# A helical minibinder against an ArsR/SmtB transcription factor

The target is a metalloregulator ArsR/SmtB family transcription factor from Chromatiales, possibly one domain of the full protein.

Target sequence: MDLESHPFFHALSDPTRIRCLALLHAHGDLCVCDLTRALDQSQPKISRHLALLRDVGVVQARREGVWMHYHVNRELPAWAKGVLDVALPAFSATPQGRADQLAWADKAERCSPGEVND

The site is mostly helical, joining the target's N-terminal region with a stretch near its C-terminus. The binder had 65 residues, with two helices and an acidic tail.

Starting design: SDDDDNDAEARRMIKRILKPILRVLEKKARQGNDEYREILKDLKQVLREFEADDDDDDDDDDDDD

Backbone model:
């Protein structure tokens, strides 16, 4: 419940985690595979960063079938939500952030929900 | 340990994104909210840690000055 601000800012202090958060912030609940495809990163790396964000309390995870989905923690204290509402749109306006949003929009293939394993 | 280019350019990008947060937190701290003063201190500390990678001598805090 009480999110500590020092770990919170450290969680934001990684380019891969910022890129994940920016897509989650803009698009809501995303599957791990959607993030790995949009960011062109390996699934183990993305999953490790998302787990760190979850452990700090920045994102929440849920299971849908065989897939893990993540979203920005809806119970963030007002100060933390305010930080994300400023930082993540600012990142999405950078060249890397714009490229990530375009890669997300260009992907025609999404993770298929279902009972199929990766 | 894996990516030196990622460290330097990532730090600059992260500072650029986090610096606007300073203004927001400073405004809220001026409204008398002590919680925001502590949050602001923590953000400033994180930003200083990125700069401290450039050789911060821990032995001499303010004694020389």
């Amino acid at each position: 419940m009480d999110l500590e601000s020092h770990p919170f800012f450290h969680a934001l202090s990684d380019p891969t985690r910022i890129r994940c958060l920016a897509l989650l912030h803009a698009h809501g609940d995303l599957c791990v595979c959607d993030l790995t495809r949009a960011l062109d990163q390996s699934q183990p790396k993305i999953s490790r960063h998302l787990a760190l964000l979850r452990d700090v309390g920045v994102v929440q995870a849920r299971r849908e079938g065989v897939w893990m989905h993540y979203h920005v923690n809806r119970e963030l204290p007002a100060w933390a939500k305010g930080v994300l509402d400023v930082a993540l749109p600012a990142f999405s306006a950078t060249p890397q952030g714009r490229a990530d949003q375009l890669a997300w929009a260009d992907k025609a293939e999404r993770c298929s929900p279902g009972e199929v394993n990766d | 340990s894996d990516d030196d280019d990622n460290d330097a350019e990532a730090r600059r990008m992260i500072k650029r994104i986090l610096k606007p947060i300073l203004r927001v937190l400073e405004k809220k701290a001026r409204q008398g909210n002590d919680e925001y003063r502590e949050i602001l201190k923590d953000l400033k500390q994180v930003l200083r840690e990125f700069e401290a990678d450039d050789d911060d001598d821990d032995d001499d805090d303010d004694d020389d000055d």

Binder helix 1 lay against the target's S13, D14, P15, V83, V86, A87 and F91, and helix 2 against the target's S5, H6, F9, S13 and W79. All structures and outcomes here were computed, and none was measured experimentally. Each step made substitutions in the baseline, the best binder so far, and was compared with it.

## The outer ends of the contact face

Step 1 was E35D+F50I, in helix 2. E35 had only grazed the target's W79, and F50 had rested on the target's S13. The variant ranked higher and became the baseline. D35 made no lasting contact, I50 still met S13, and binder M13 left the target's P15. A smaller side chain may suit position 50, but neither substitution was tested alone.

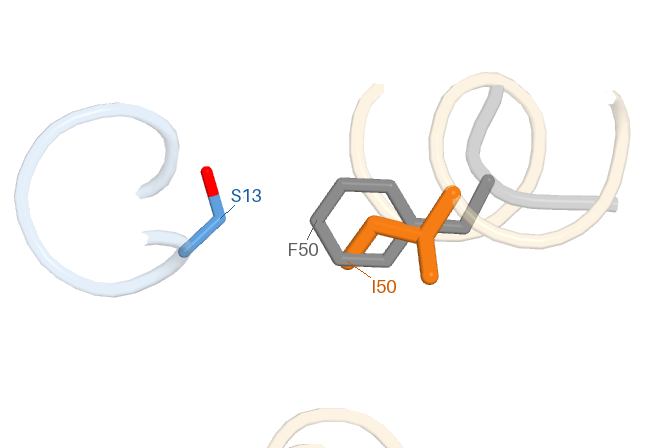
F50I beside the target's S13, with the old side chain in gray, the new one in orange and target residues in blue. Only one of the repeated predictions is pictured each time, with dashes for its possible hydrogen bonds; the description keeps to bonds found in a majority of the models.

Step 2 tried M13F+Q45R. M13 had packed against the target's F91, T94 and Q96, and Q45 against the target's H6. Computed binding went down. R45 stayed on H6, but F13 had no stable partner, so a rigid ring may fit less well than flexible methionine.

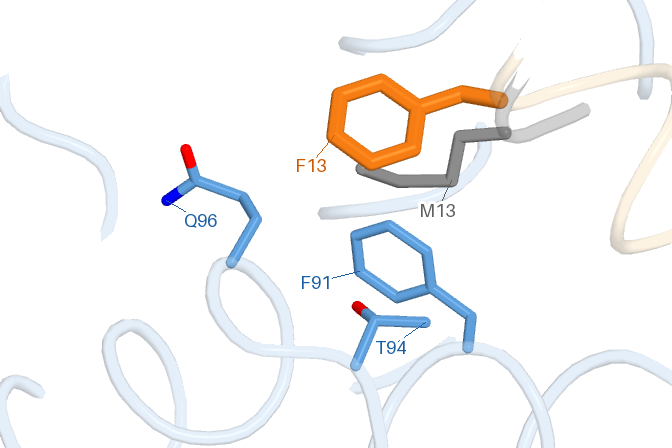
M13F with the target's F91, T94 and Q96.

## Helix 2 at the target's N-terminus

Step 3 combined D42H+Q45W. D42 had packed on the target's S5 and H6, hydrogen-bonding to S5 and the H6 backbone, while Q45 leaned on H6. The pair was predicted to be very harmful. The binder could no longer be placed reliably. Aspartate is well suited to accepting hydrogen bonds near the start of a helix, and losing it or adding bulk could each have been responsible.

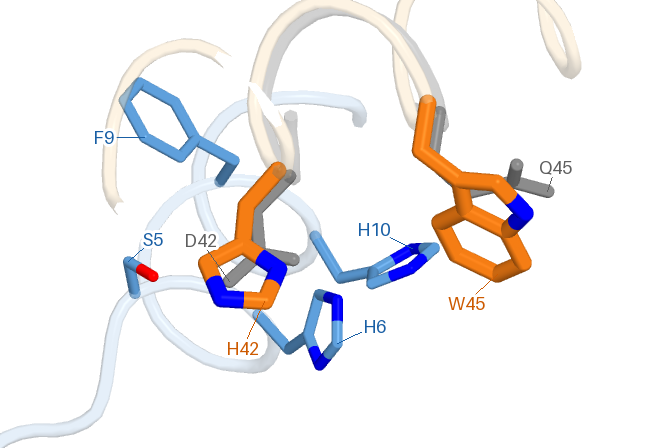
D42H+Q45W with the target's S5, H6, F9 and H10.

In step 4, D42E+V46K lengthened the same aspartate and replaced a valine that sat against the target's H6, F9 and H10. This ranked far lower, again with no dependable binding arrangement. Lysine plausibly brought too much length and charge to a close-packed spot, though glutamate may have contributed.

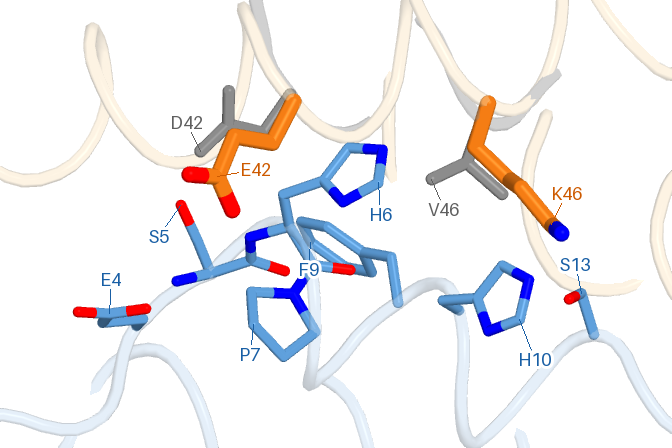
D42E+V46K laid onto the earlier design's pose, with the target's S5, H6, F9 and H10 among the residues drawn.

## Helix 1 near the target's P15

Step 5 made a single substitution, A10I, where alanine had touched only the target's P15. Computed binding went up, and I10 was carried forward. It reached the target's F91 and Q96 as well as P15, probably filling space that a methyl group left empty. Binder N6 gained a hydrogen bond to Q96, and binder D7 and R11 met P15. Farther along, binder M13, I14 and I21 lost the target's F91, D14 and A87, respectively, suggesting that the helix had shifted.

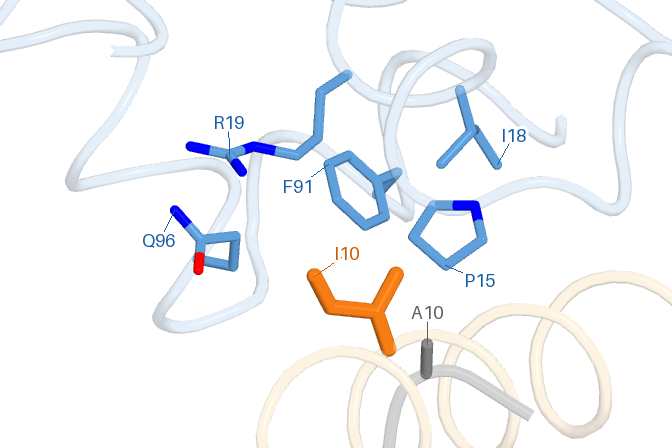
A10I with the target's P15, I18, R19, F91 and Q96.

## The target's histidines and the binder's periphery

Step 6 paired N6R+V46D, changing the asparagine bonded to the target's Q96 and the valine on the target's H6, F9 and H10. The design ranked far lower. R6 packed on Q96 but approached the like-charged target R19. D46 kept F9 and hydrogen-bonded to the target's S13 and H10 backbone, while binder E49 lost its bond to H6. Either charge repulsion or the loss of nonpolar packing could have explained the drop.

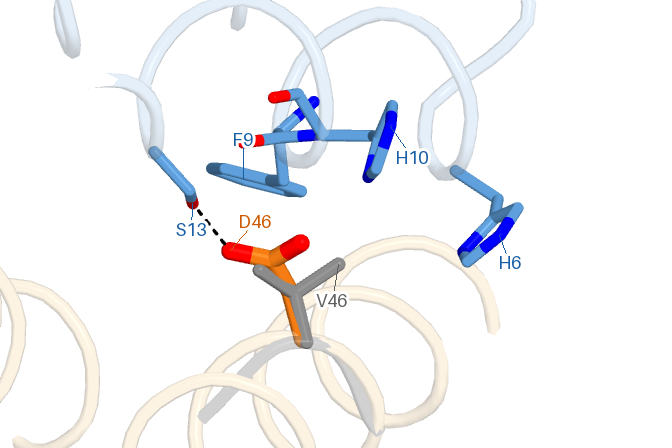
V46D with the target's H6, F9, H10 and S13.

Step 7, V46D+R48K, replaced that valine again, along with an arginine that had no regular target contact. Computed binding fell sharply. D46 touched the target's F9 and hydrogen-bonded to the target's H6, but binder Q45 and E49 both lost H6. With K48 also uninvolved, the likely cause was a carboxylate, which is costly to strip of water, taking the place of valine.

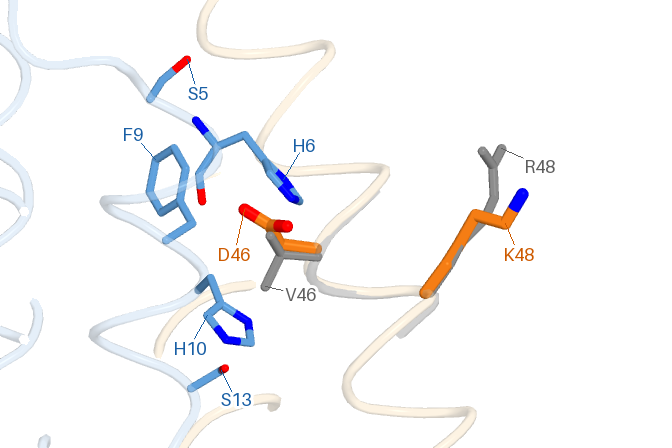
V46D+R48K with the target's S5, H6, F9, H10 and S13.

Step 8 introduced D7N+D58E. D7 had lain against the target's P15, and D58 in the tail had no steady partner. The pair was predicted to be harmless but brought no gain, so the baseline stayed. N7 kept P15 and E58 remained free, suggesting that this contact did not need a negative charge.

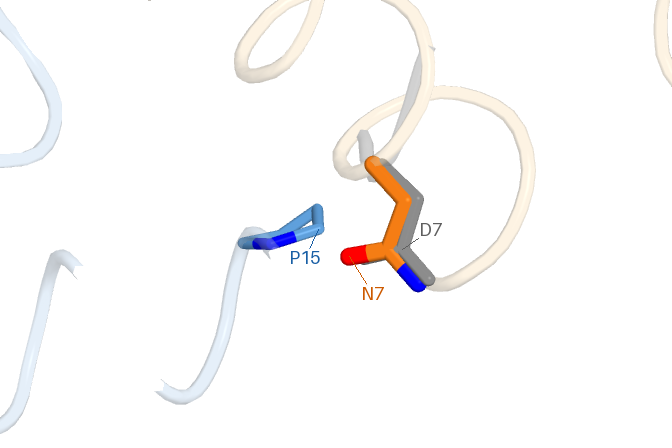
D7N beside the target's P15.

Step 9 was D42E+D57Q, altering the aspartate bonded to the target's S5 and H6 backbone, plus a tail residue without lasting contacts. It ranked lower. E42 still packed on S5 and H6 but made neither hydrogen bond, and binder I39 lost S5. Q57 stayed clear of the target, so glutamate's extra methylene probably put the carboxylate out of position.

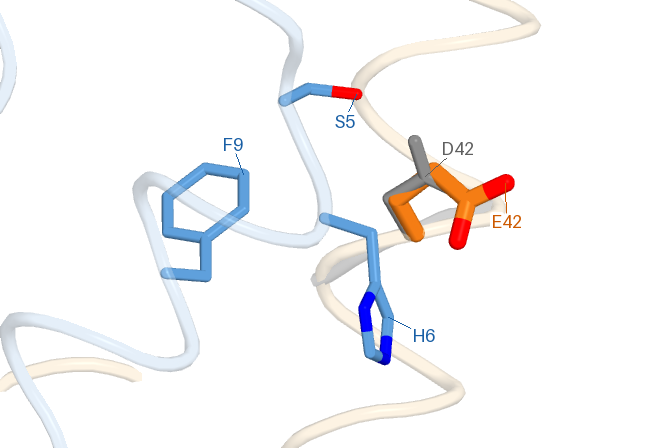
D42E with the target's S5, H6 and F9.

## The nonpolar middle of the site

Step 10 tested I17M+I21Y in helix 1. I17 had covered the target's A87, A90 and F91, and I21 the target's V83 and V86. The combination was predicted to be harmful. M17 kept the same partners, whereas Y21 held V83, lost V86 and hydrogen-bonded to the backbone of the target's W79. That bond may not have made up for the lost aliphatic fit, although methionine could share the blame.

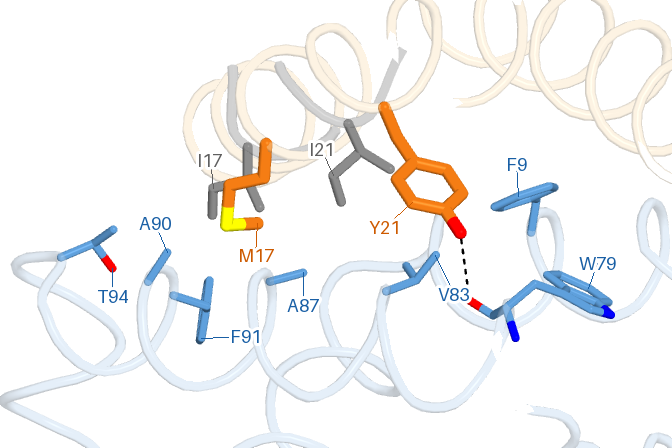
I17M+I21Y with target residues including W79, V83, A87, A90 and F91.

In step 11, D7E+V46Y changed the binder's aspartate on the target's P15 and its valine on the target's H6, F9 and H10. Computed binding went down steeply. E7 kept P15, while Y46 lay on F9, H10 and the target's S13. Binder Q45 and E49 lost H6, and binder I50 lost S13, as though the large ring had pushed this part of helix 2 away.

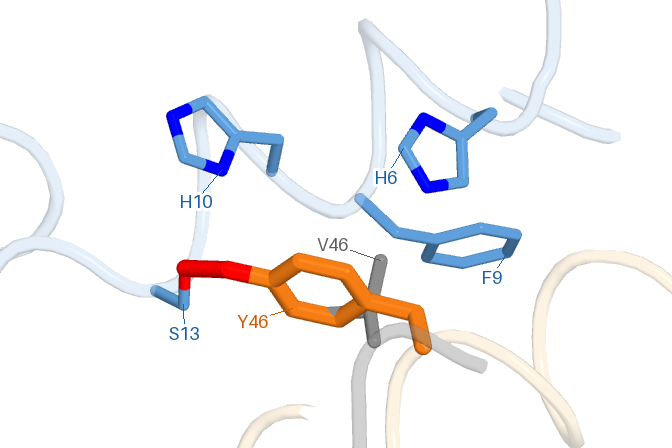
V46Y with the target's H6, F9, H10 and S13.

Step 12 made L25Y+L43S. L43 had packed against the target's F9, which L25 only brushed. The variant ranked far lower. Y25 met the target's W79, G82 and V83, hydrogen-bonding to the G82 and V83 backbone, and binder L18 reached the target's F9 and L12. However, S43 made no stable contact, binder I39 and D42 lost packing on the target's S5, and D42 lost its bond to the target's H6 backbone. A small polar residue at 43, a bulky one at 25, or both probably unseated helix 2.

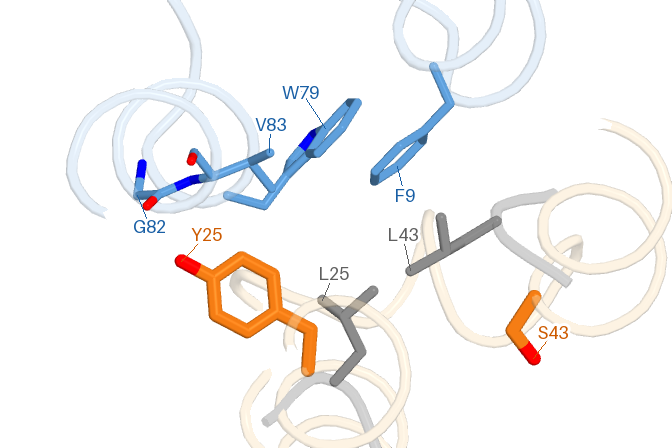
L25Y+L43S with the target's F9, W79, G82 and V83.

## The rim at Q96 and the faces of both helices

Step 13 combined N6R+D54M. N6 had hydrogen-bonded to the target's Q96, and D54 had no regular partner. The pair was predicted to be helpful and entered the baseline. R6 again packed on Q96 near the target's positive R19, and M54 made no steady contact, so the contacts did not explain the gain. The result did suggest that V46D had caused most of the drop in step 6.

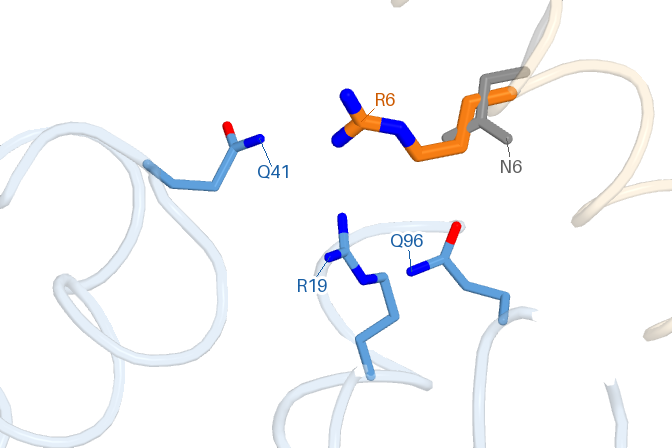
N6R with the target's R19, Q41 and Q96.

Step 14 was L25M+V46D, replacing the leucine at the edge of the target's F9 and the valine on the target's H6, F9 and H10. Computed binding dropped a long way. M25 packed on F9, and D46 touched F9 and bonded to the H10 backbone, but binder Q45 and E49 again lost H6. V46D had now fared badly alongside three different substitutions, making it the probable cause.

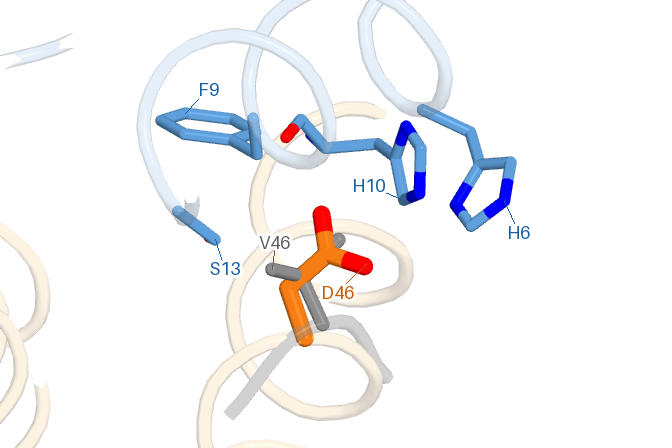
V46D with the target's H6, F9, H10 and S13.

Step 15 tried M13I+I21V. In this baseline M13 lay on the target's T94 and P95, and I21 on the target's V83 and V86. The design ranked lower. I13 kept T94 and exchanged P95 for the target's F91, while V21 retained both partners with a smaller side chain. Shorter reach at either position may have loosened the packing.

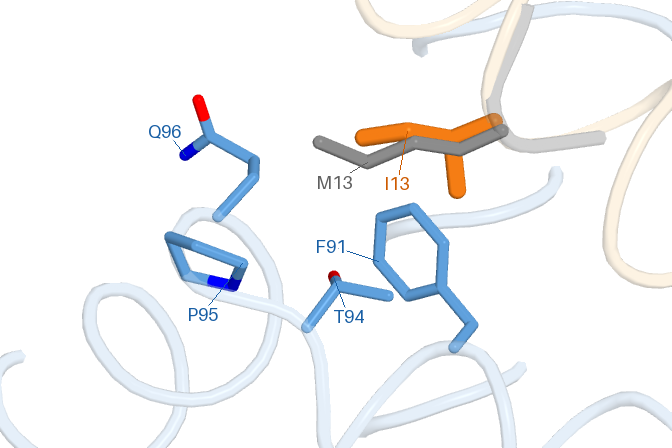
M13I with the target's F91, T94, P95 and Q96.

Step 16 made I39A+L43A. I39 had touched the target's S5, F9 and W79, and L43 the target's F9. This was predicted to be harmful. Both alanines still met F9, and A39 kept W79 but lost S5. Binder D35 and I21 picked up the target's W79 and A87, respectively, which apparently did not offset the thinner nonpolar cover over F9.

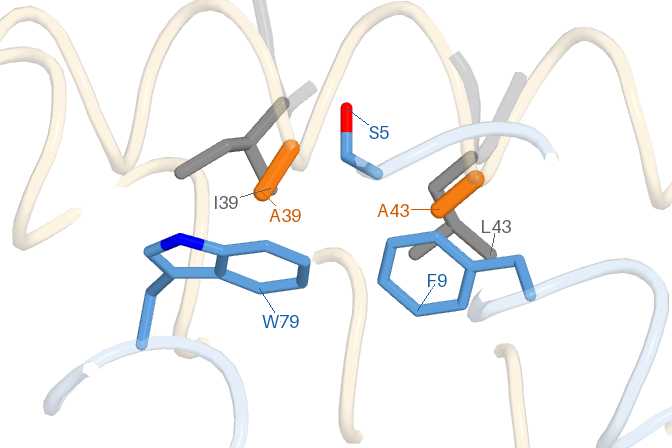
I39A+L43A with the target's S5, F9 and W79.

## The resulting interface

The best design came from step 13 and carried N6R+A10I+E35D+F50I+D54M. It ranked far higher than the start, and its interface was predicted with confidence.

Final design: SDDDDRDAEIRRMIKRILKPILRVLEKKARQGNDDYREILKDLKQVLREIEADMDDDDDDDDDDD

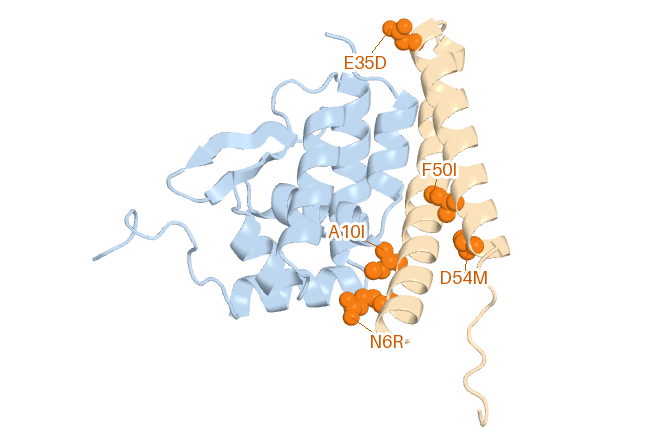
The whole final complex, with the target in pale blue, the binder in pale orange and side chains that differ from the start as orange spheres.

On helix 2, the predictions favored a short aspartate at binder position 42, hydrogen-bonded to the target's S5 and H6 backbone, and a compact valine at 46 against the target's H6, F9 and H10. Full-sized aliphatic residues at 39 and 43 were preferred over the target's F9, with Q45 and E49 staying in touch with the target's H6.

On helix 1, they favored isoleucine at 10, bridging the target's P15, F91 and Q96, the only gain traced to a single substitution. The evidence from pairs supported keeping a flexible methionine at 13 and isoleucines at 17 and 21 along the target's V83 to F91 stretch.

The predictions argued against charge or a large ring at 46, longer or bulkier residues at 42, and small residues at 39 and 43. New hydrogen bonds did not rescue variants that disturbed the packing, so this target appears to want well-fitted nonpolar side chains beside a precisely placed aspartate.